# Reading a nanobody interface on a bacterial peroxidase

Target, a bacterial peroxidase or one domain of it: MLKDAASAPLAAPELALIRYSQDLTRDPAGSSGTRVEALRASGFDDAAILAATEITAYFNFVNRIAHGLGVELEGDPS

Starting nanobody, numbered sequentially along the chain: QVQLVESGGGLVQPGGSLRLSCAASGFTLSRYLASWVRQAPGEGFEWVSSIFGLGITLDGDSAKGRFTTSRDDAKNTLYLQMSNLQPEDTGVYYCATRNLDSDTPEYDSWGQGTQVTVSS

The two are predicted to dock like this:
Amino acid sequence: MLKDAASAPLAAPELALIRYSQDLTRDPAGSSGTRVEALRASGFDDAAILAATEITAYFNFVNRIAHGLGVELEGDPS
Amino acid sequence: QVQLVESGGGLVQPGGSLRLSCAASGFTLSRYLASWVRQAPGEGFEWVSSIFGLGITLDGDSAKGRFTTSRDDAKNTLYLQMSNLQPEDTGVYYCATRNLDSDTPEYDSWGQGTQVTVSS
């Protein structure tokens, strides 16, 4: 009934992860130093920064295969 | 049908422990940013923790040193192990998920929440 749950914003570290992933996806040749430092400023240590980079690269790899072959991958019902 | 169902809440004395579960169905939990978010009576939402990728966690200030977030991919279930609970931890605990590719600043899905009450 209450709208509180539906309107809750993402926390700053969660937003930093998403922004990093989207920026790296959209402009991989962009300023890596700036994007890495934004993650670090949000509390990511070196292991977490590497993990954020790896998961981004993984999704890009999987998405390029899916789009290139015209197929849907597991976990996407459409 | 995407669904998140929390369980494991209850009444506990200060210093006690609880383990919360969030069973996901209709999607693969490990593909998402999965978070615990809580709301104390009359308060806004407070981020507790998140897990993503192969098990990397991000902890909010309230979780550090006391709460451990984990995910069992075989059961498609998110967990929050809480220890040394205090009255300030009282509230409704929600699991929420977010697609990493989405442009919106909000979680995609929420559970109904499970009540945790810490009282002597």

Every structure here, and every gain, loss or tie in binding, is a computational estimate and has not been measured.

## CDR3 and its neighbours

Can the S35Y+D103A+Y107D mutant out-bind the starting design?

Prediction: No, it falls far short, with no reliable binding pose. Binder Ser35 and Tyr107 originally hydrogen-bond to target Glu14, while binder Asp103 hydrogen-bonds to target Gln22 and forms a salt bridge with Arg26. Tyr35 may crowd that glutamate, Asp107 may repel it, and Ala103 cannot pair with an arginine. The starting design remains the running best.

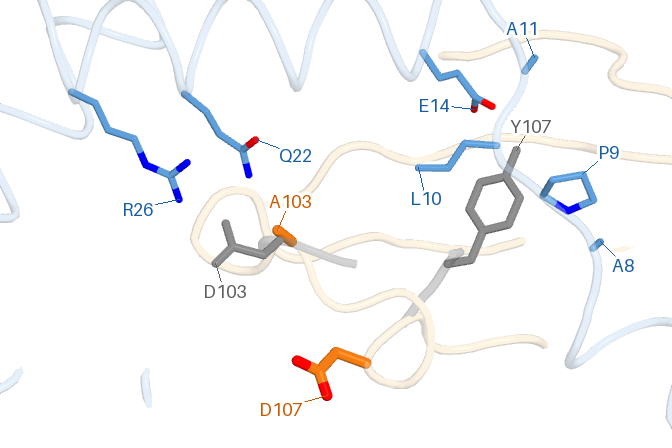
Y107D and D103A overlaid on the earlier pose near target Leu10, Glu14, Gln22 and Arg26, with old side chains gray, new ones orange and target residues blue. Dashes in these pictures mark polar contacts in a single prediction; the description keeps to bonds found in a majority of the models.

Does S102V+E106Y make a worse binder than the running best?

Prediction: No, it binds better and becomes the running best. Binder Glu106 only grazes the target's N-terminal loop, whereas Tyr106 lies against Ser7, Ala8 and Pro9 there. Binder Val102 keeps the backbone hydrogen bond to target Gln22. An aromatic ring suits small, largely nonpolar neighbours and plausibly explains the gain, though it is not tested alone.

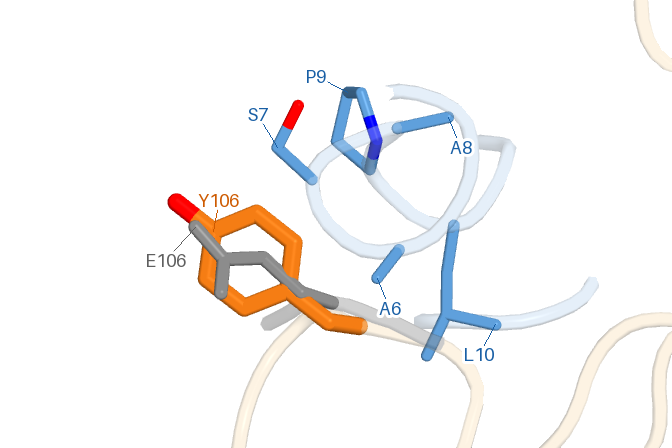
E106Y beside target Ala6, Ser7, Ala8, Pro9 and Leu10.

## CDR2 and the target's helices

Is G53L+I56M+L100I better, worse or a tie?

Prediction: A tie, so the running best stays. The pose shifts, and binder Leu53 reaches target Ile55 and Phe59, where glycine offered almost nothing. Binder Met56 spreads beyond isoleucine's alanine contacts to target Leu17, Phe44 and Ile55. In CDR3, however, Ile100 gives up leucine's packing on target Leu17, Ile18 and Ile55, while keeping Phe59 and gaining a backbone hydrogen bond to Gln22. Gains and losses may cancel.

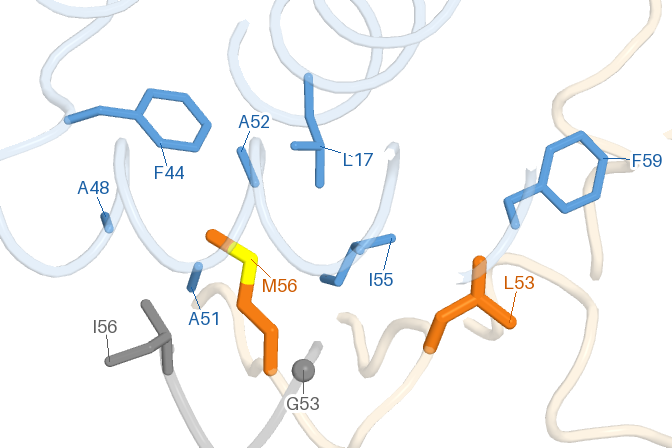
I56M and G53L among target Leu17, Phe44, Ala48, Ala52, Ile55 and Phe59.

How would you describe the impact of G53L+L54G+I56M on binding?

Prediction: Positive, most likely, and this is the new running best. The pose again shifts, with binder Leu53 against target Ile55 and Phe59, and binder Met56 across target Phe44, Ala48, Ala52 and Ile55. Binder Leu54 had no lasting contact, and glycine there may help the loop settle. Since the previous mutant shares both larger hydrophobic residues and only ties, their value seems to depend on context.

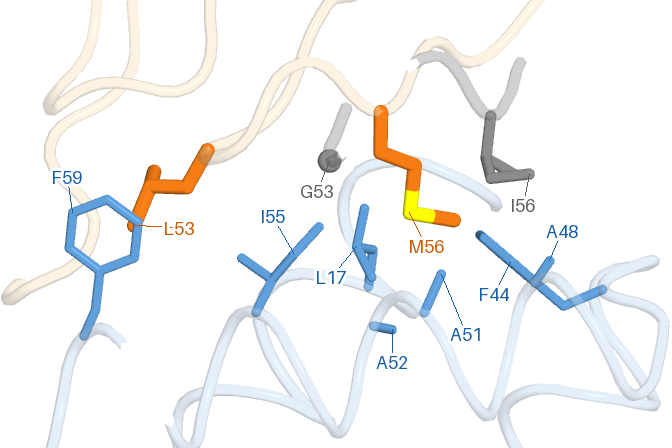
I56M and G53L beside target Phe44, Ala48, Ala52, Ile55 and Phe59.

## CDR1 and the adjoining loops

Is G26N+Y32K tolerated without loss of affinity?

Prediction: Yes, with affinity about unchanged, and neither mutation is kept. Binder position 26 makes no stable contact in either form. Binder Lys32 trades tyrosine's hydrogen bond to the backbone of target Gly75 for a salt bridge with Asp76, apparently an even exchange.

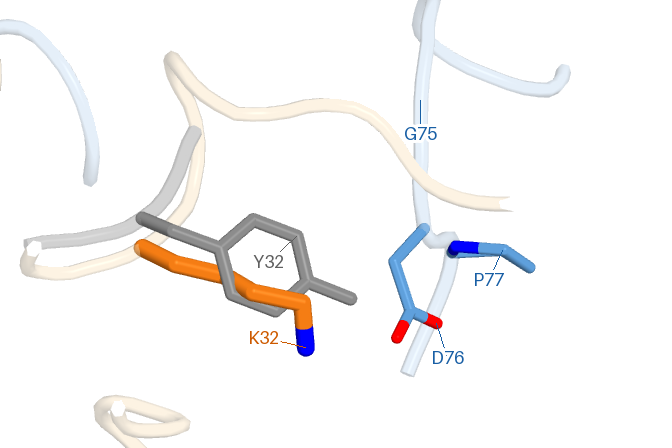
Y32K near target Gly75, Asp76 and Pro77.

Does R31K+Y106D leave binding increased, decreased or unchanged?

Prediction: Sharply decreased, with no dependable pose. Binder Arg31 rests on target Phe59 and hydrogen-bonds to Asn63; lysine keeps its charge but lacks its flat, multi-donor tip. Binder Asp106 removes the ring covering target Ala6, Ala8 and Pro9. Either loss could matter.

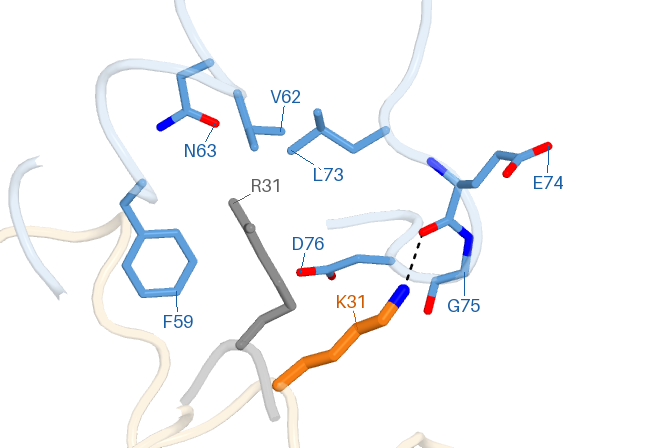
R31K near target Phe59, Asn63 and Asp76.

Can the S35L+G54F mutant out-bind the running best?

Prediction: No, it falls far short and finds no convincing pose. Binder Leu35 cannot replace serine's hydrogen bond to target Glu14 and may leave that charge poorly satisfied. Binder Phe54 also adds bulk where glycine just brushes target Ile55.

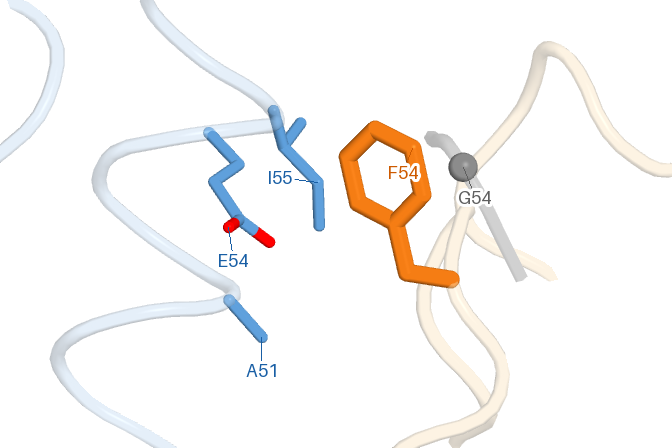
G54F near target Ala51, Glu54 and Ile55.

Is the binder worse after T28S+M56V+V102H?

Prediction: No, it binds about the same, and the running best stands. Binder Ser28, like threonine, skims target Glu74 and Gly75. Binder Val56 covers less than methionine but still meets target Ala51 and Ile55. Binder His102 retains the bond to target Gln22, as serine and valine do, which fits a contact made by the backbone.

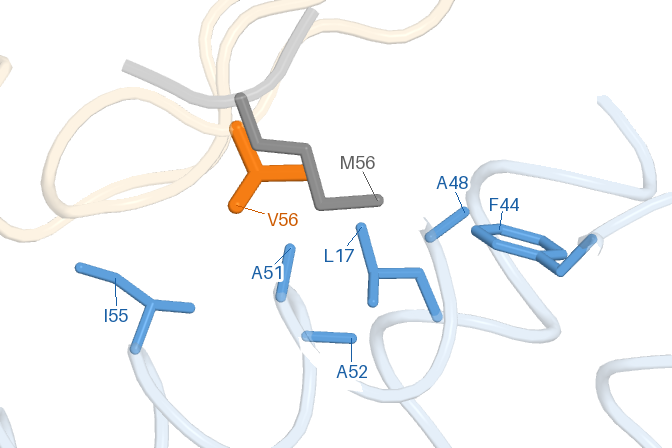
M56V among target Phe44, Ala48, Ala51, Ala52 and Ile55.

Would you tag Y32D+R98D+Y106R as better, worse or a tie?

Prediction: Much worse, with no trustworthy pose. Binder Arg98 lies against target Leu10 and Ile18, probably using a long aliphatic stem that aspartate lacks. Binder Arg106 brings charge to the target's alanine and proline patch, and binder Asp32 replaces the tyrosine bonded to target Gly75, close to acidic Asp76. Their effects cannot be separated.

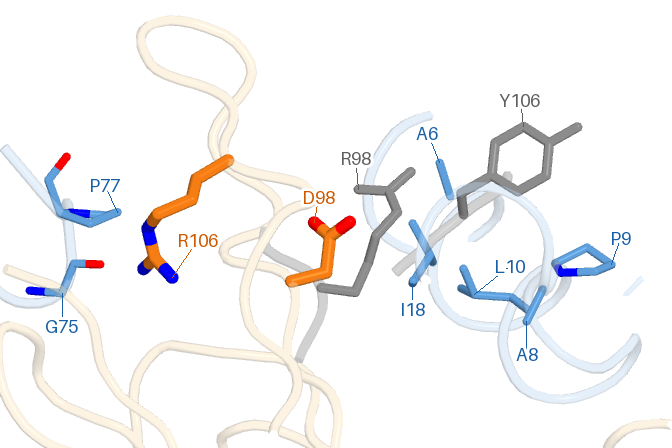
Y106R and R98D overlaid on the earlier pose near target Ala8, Pro9, Leu10 and Ile18.

What impact does R31P+L33N have on binding?

Prediction: Strongly negative, most likely, and no clear pose emerges. Binder Pro31 cannot make arginine's hydrogen bond to target Asn63 and may distort CDR1. Binder Asn33 puts a polar amide where leucine fits against target Glu14 and Ile18.

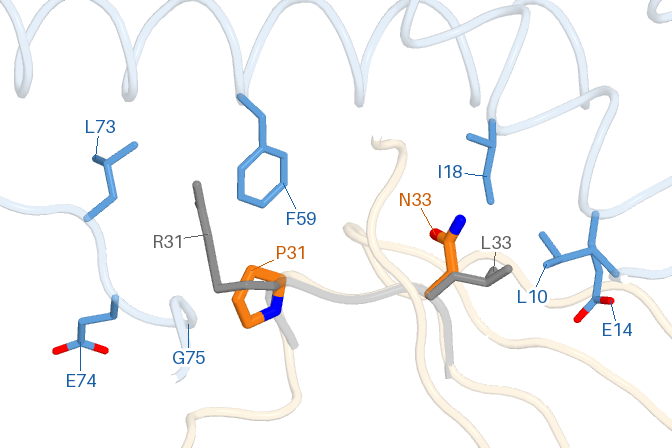
R31P and L33N overlaid on the earlier pose near target Glu14, Ile18 and Phe59.

Is G26E+F27L+L100I tolerated without loss of affinity?

Prediction: Yes, affinity even improves, and this becomes the running best. Binder Glu26 and Leu27 make no lasting target contact, although Phe27 had grazed target Gly75 and Pro77. Binder Ile100 keeps the backbone hydrogen bond to target Gln22 but loses leucine's packing on Ile18. These contacts do not explain the gain.

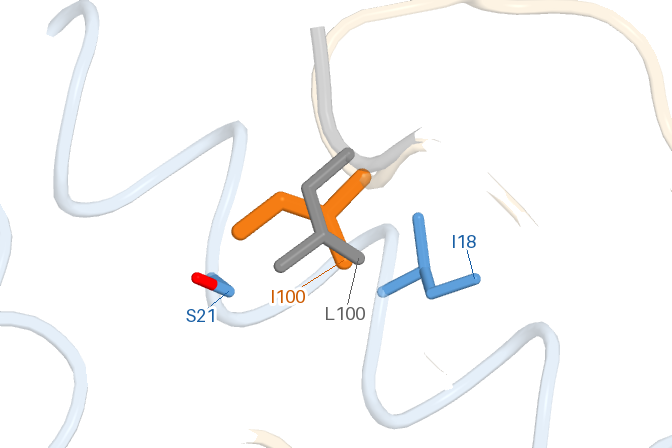
L100I near target Ile18 and Ser21.

## Packing across the three CDRs

Is binding increased, decreased or unchanged by L33E+L53Y+Y106M?

Prediction: Greatly decreased, with no reliable pose. Binder Glu33 replaces a leucine touching target Glu14, so repulsion is plausible. Binder Tyr53 may be too bulky for leucine's place against target Phe59, and binder Met106 offers the N-terminal loop no flat ring.

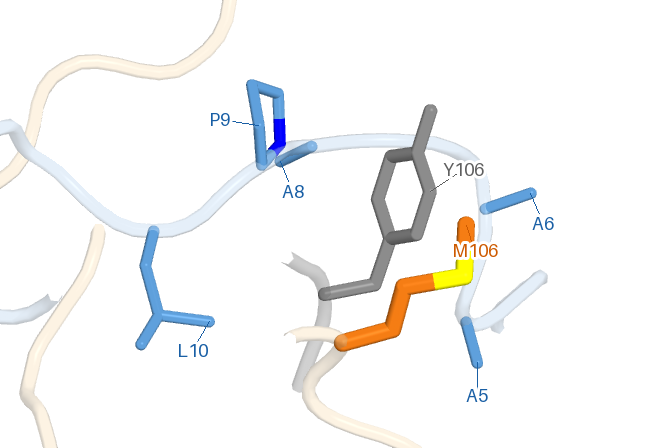
Y106M overlaid on the earlier pose near target Ala6, Ala8 and Pro9.

Can R31S+M56I+Y106E out-bind the running best?

Prediction: No, it falls far short and has no settled pose. Binder Arg31 by now pairs with target Asp76 as well as Asn63, and serine lacks both its reach and its charge. Binder Ile56 and Glu106 restore starting residues that covered less of the target than methionine and tyrosine do. The losses may add up.

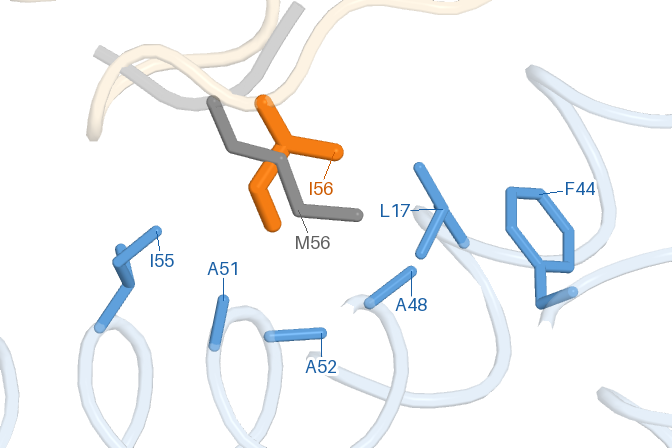
M56I among target Leu17, Phe44, Ala48, Ala52 and Ile55.

Does L53M+Y107K make a worse binder?

Prediction: Yes, far worse, with no credible pose. Binder Met53 remains hydrophobic at the position facing target Phe59, so Lys107 is the more drastic change. Lysine could in principle pair with target Glu14, but binder Tyr107 both hydrogen-bonds to it and packs against target Leu10. Opposite charge may be no substitute for that fit.

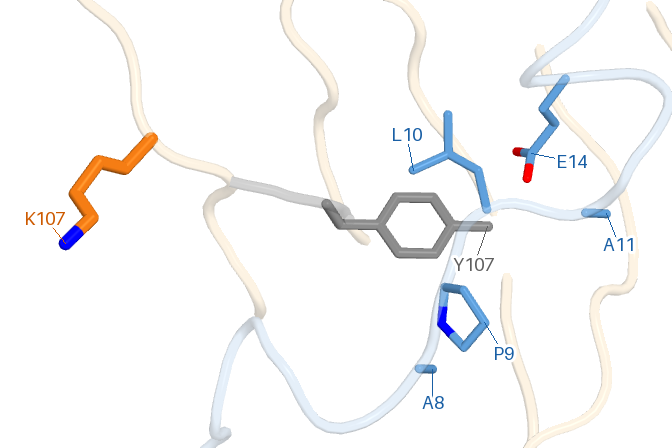
Y107K overlaid on the earlier pose near target Leu10 and Glu14.

Is T28H+L53V+R98F better, worse or a tie?

Prediction: Much worse, without a dependable pose. Binder Thr28 has no stable contact to lose, but the shorter Val53 may not reach target Phe59. Binder Phe98 is hydrophobic like target Leu10 and Ile18, yet a rigid ring may not fit where arginine's flexible chain does.

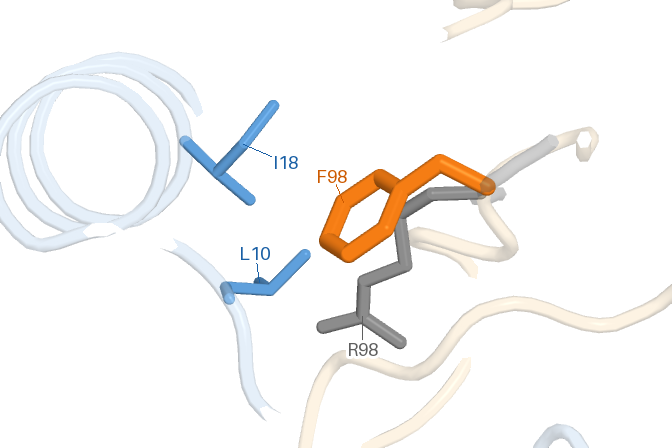
R98F beside target Leu10 and Ile18.

## CDR3 and its partners in CDR1 and CDR2

How would you describe the impact of L53G+D103P?

Prediction: Strongly negative, most likely, although a pose persists. Binder Gly53 loses leucine's contact with target Phe59. Binder Pro103 merely brushes target Gln22, giving up aspartate's salt bridge to Arg26 and backbone hydrogen bond to Arg19. Binder Arg31 also loses its salt bridge to target Asp76, suggesting the disturbance spreads.

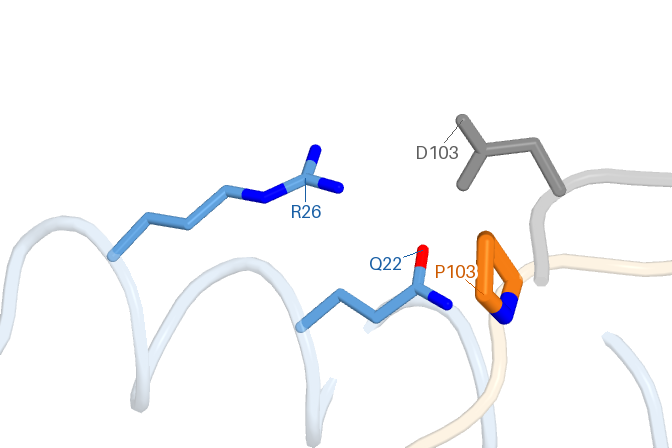
D103P near target Gln22 and Arg26.

Is R98D+Y106L tolerated without loss of affinity?

Prediction: No, much affinity is lost and no firm pose remains. Binder Asp98 again puts a short acid beside target Leu10 and Ile18. Binder Leu106 is nonpolar but may cover target Ala6, Ala8 and Pro9 less well than tyrosine. Both R98D mutants also change position 106, so neither isolates the cause.

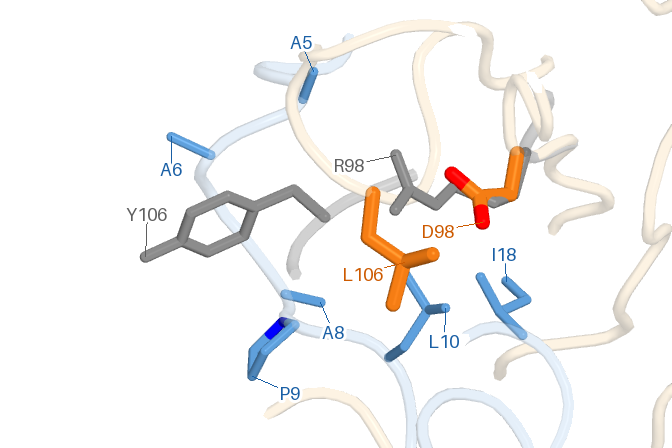
Y106L and R98D overlaid on the earlier pose near target Ala6, Ala8, Pro9, Leu10 and Ile18.

Does L33F+F52Y+Y107F leave binding increased, decreased or unchanged?

Prediction: Sharply decreased, with no convincing pose. Binder Phe107 lacks the hydroxyl that bonds to target Glu14, while binder Tyr52 adds one beside nonpolar target Leu17 and Ile55. Binder Phe33 may crowd target Glu14 and Ile18. Even conservative-looking swaps can be costly together.

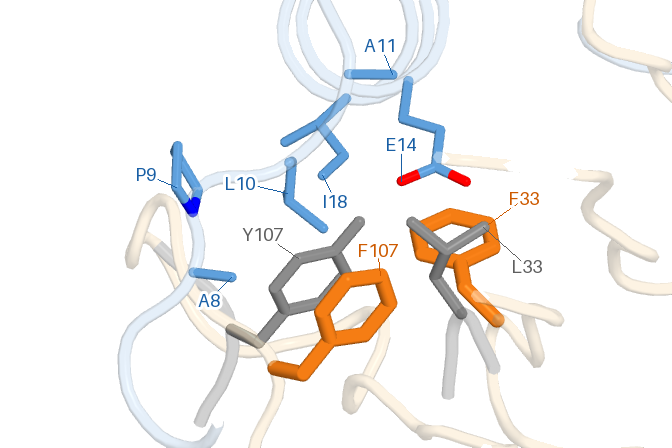
Y107F and L33F near target Leu10, Glu14 and Ile18.

Can the S35D+L58F+D103T mutant out-bind the running best?

Prediction: No, it falls far short, with no reliable pose. Binder Asp35 sets an acid against target Glu14, and binder Thr103 cannot form the salt bridge to target Arg26. Binder Phe58 may overfill leucine's space among target Glu14, Leu17 and Phe44.

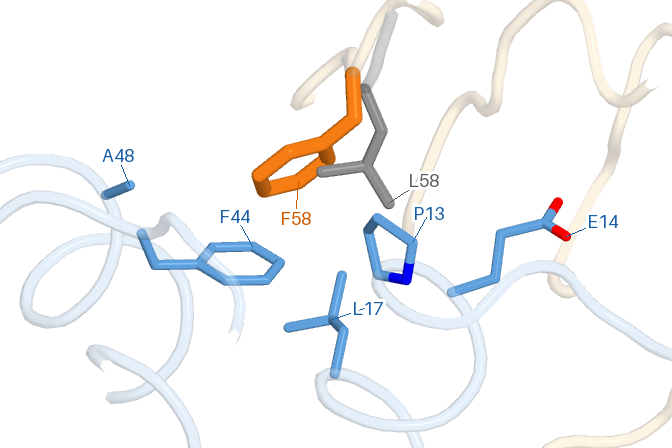
L58F overlaid on the earlier pose near target Glu14, Leu17 and Phe44.

## What this target wants from a binder

The overall best carries G26E+F27L+G53L+L54G+I56M+L100I+S102V+E106Y. It has a confidently modelled interface and is predicted to bind far better than the starting design.

Its sequence: QVQLVESGGGLVQPGGSLRLSCAASELTLSRYLASWVRQAPGEGFEWVSSIFLGGMTLDGDSAKGRFTTSRDDAKNTLYLQMSNLQPEDTGVYYCATRNIDVDTPYYDSWGQGTQVTVSS

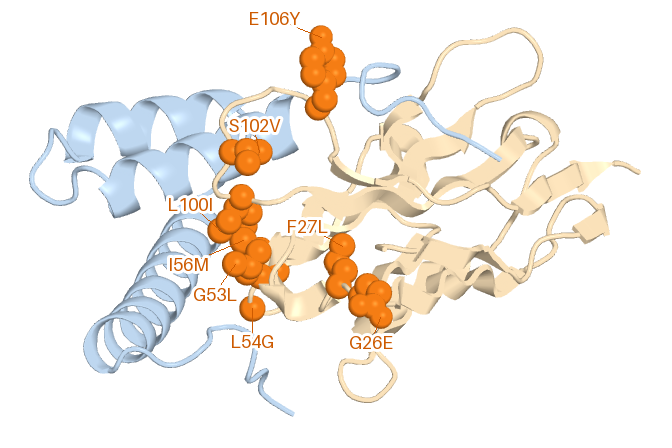
The final complex, with the target pale blue, the binder pale orange and side chains that differ from the start as orange spheres.

Because mutations always come in groups, preferences at single positions are inferences. The predictions favor surrounding target Glu14 with neutral hydrogen-bond donors: binder Ser35, Trp47, Ser50 and Tyr107. They favor hydrophobic side chains at binder Leu33, Phe52, Leu53, Met56 and Leu58 to cover target Leu17, Ile18, Phe44, Ile55 and Phe59. On the target's N-terminal loop, they favor the rings of binder Tyr106 and Trp110, with the long chain of binder Arg98 against target Leu10.

The favored charge pairs are binder Arg31 with target Asp76 and binder Asp103 with target Arg26. Binder position 102 works through its backbone and accepts varied side chains, and positions 26 and 28 also appear permissive.

The predictions argue against acids near target Glu14, removing its hydrogen-bond partners, breaking either salt bridge, replacing binder Tyr106, and forcing larger rings into spaces that leucine already fills.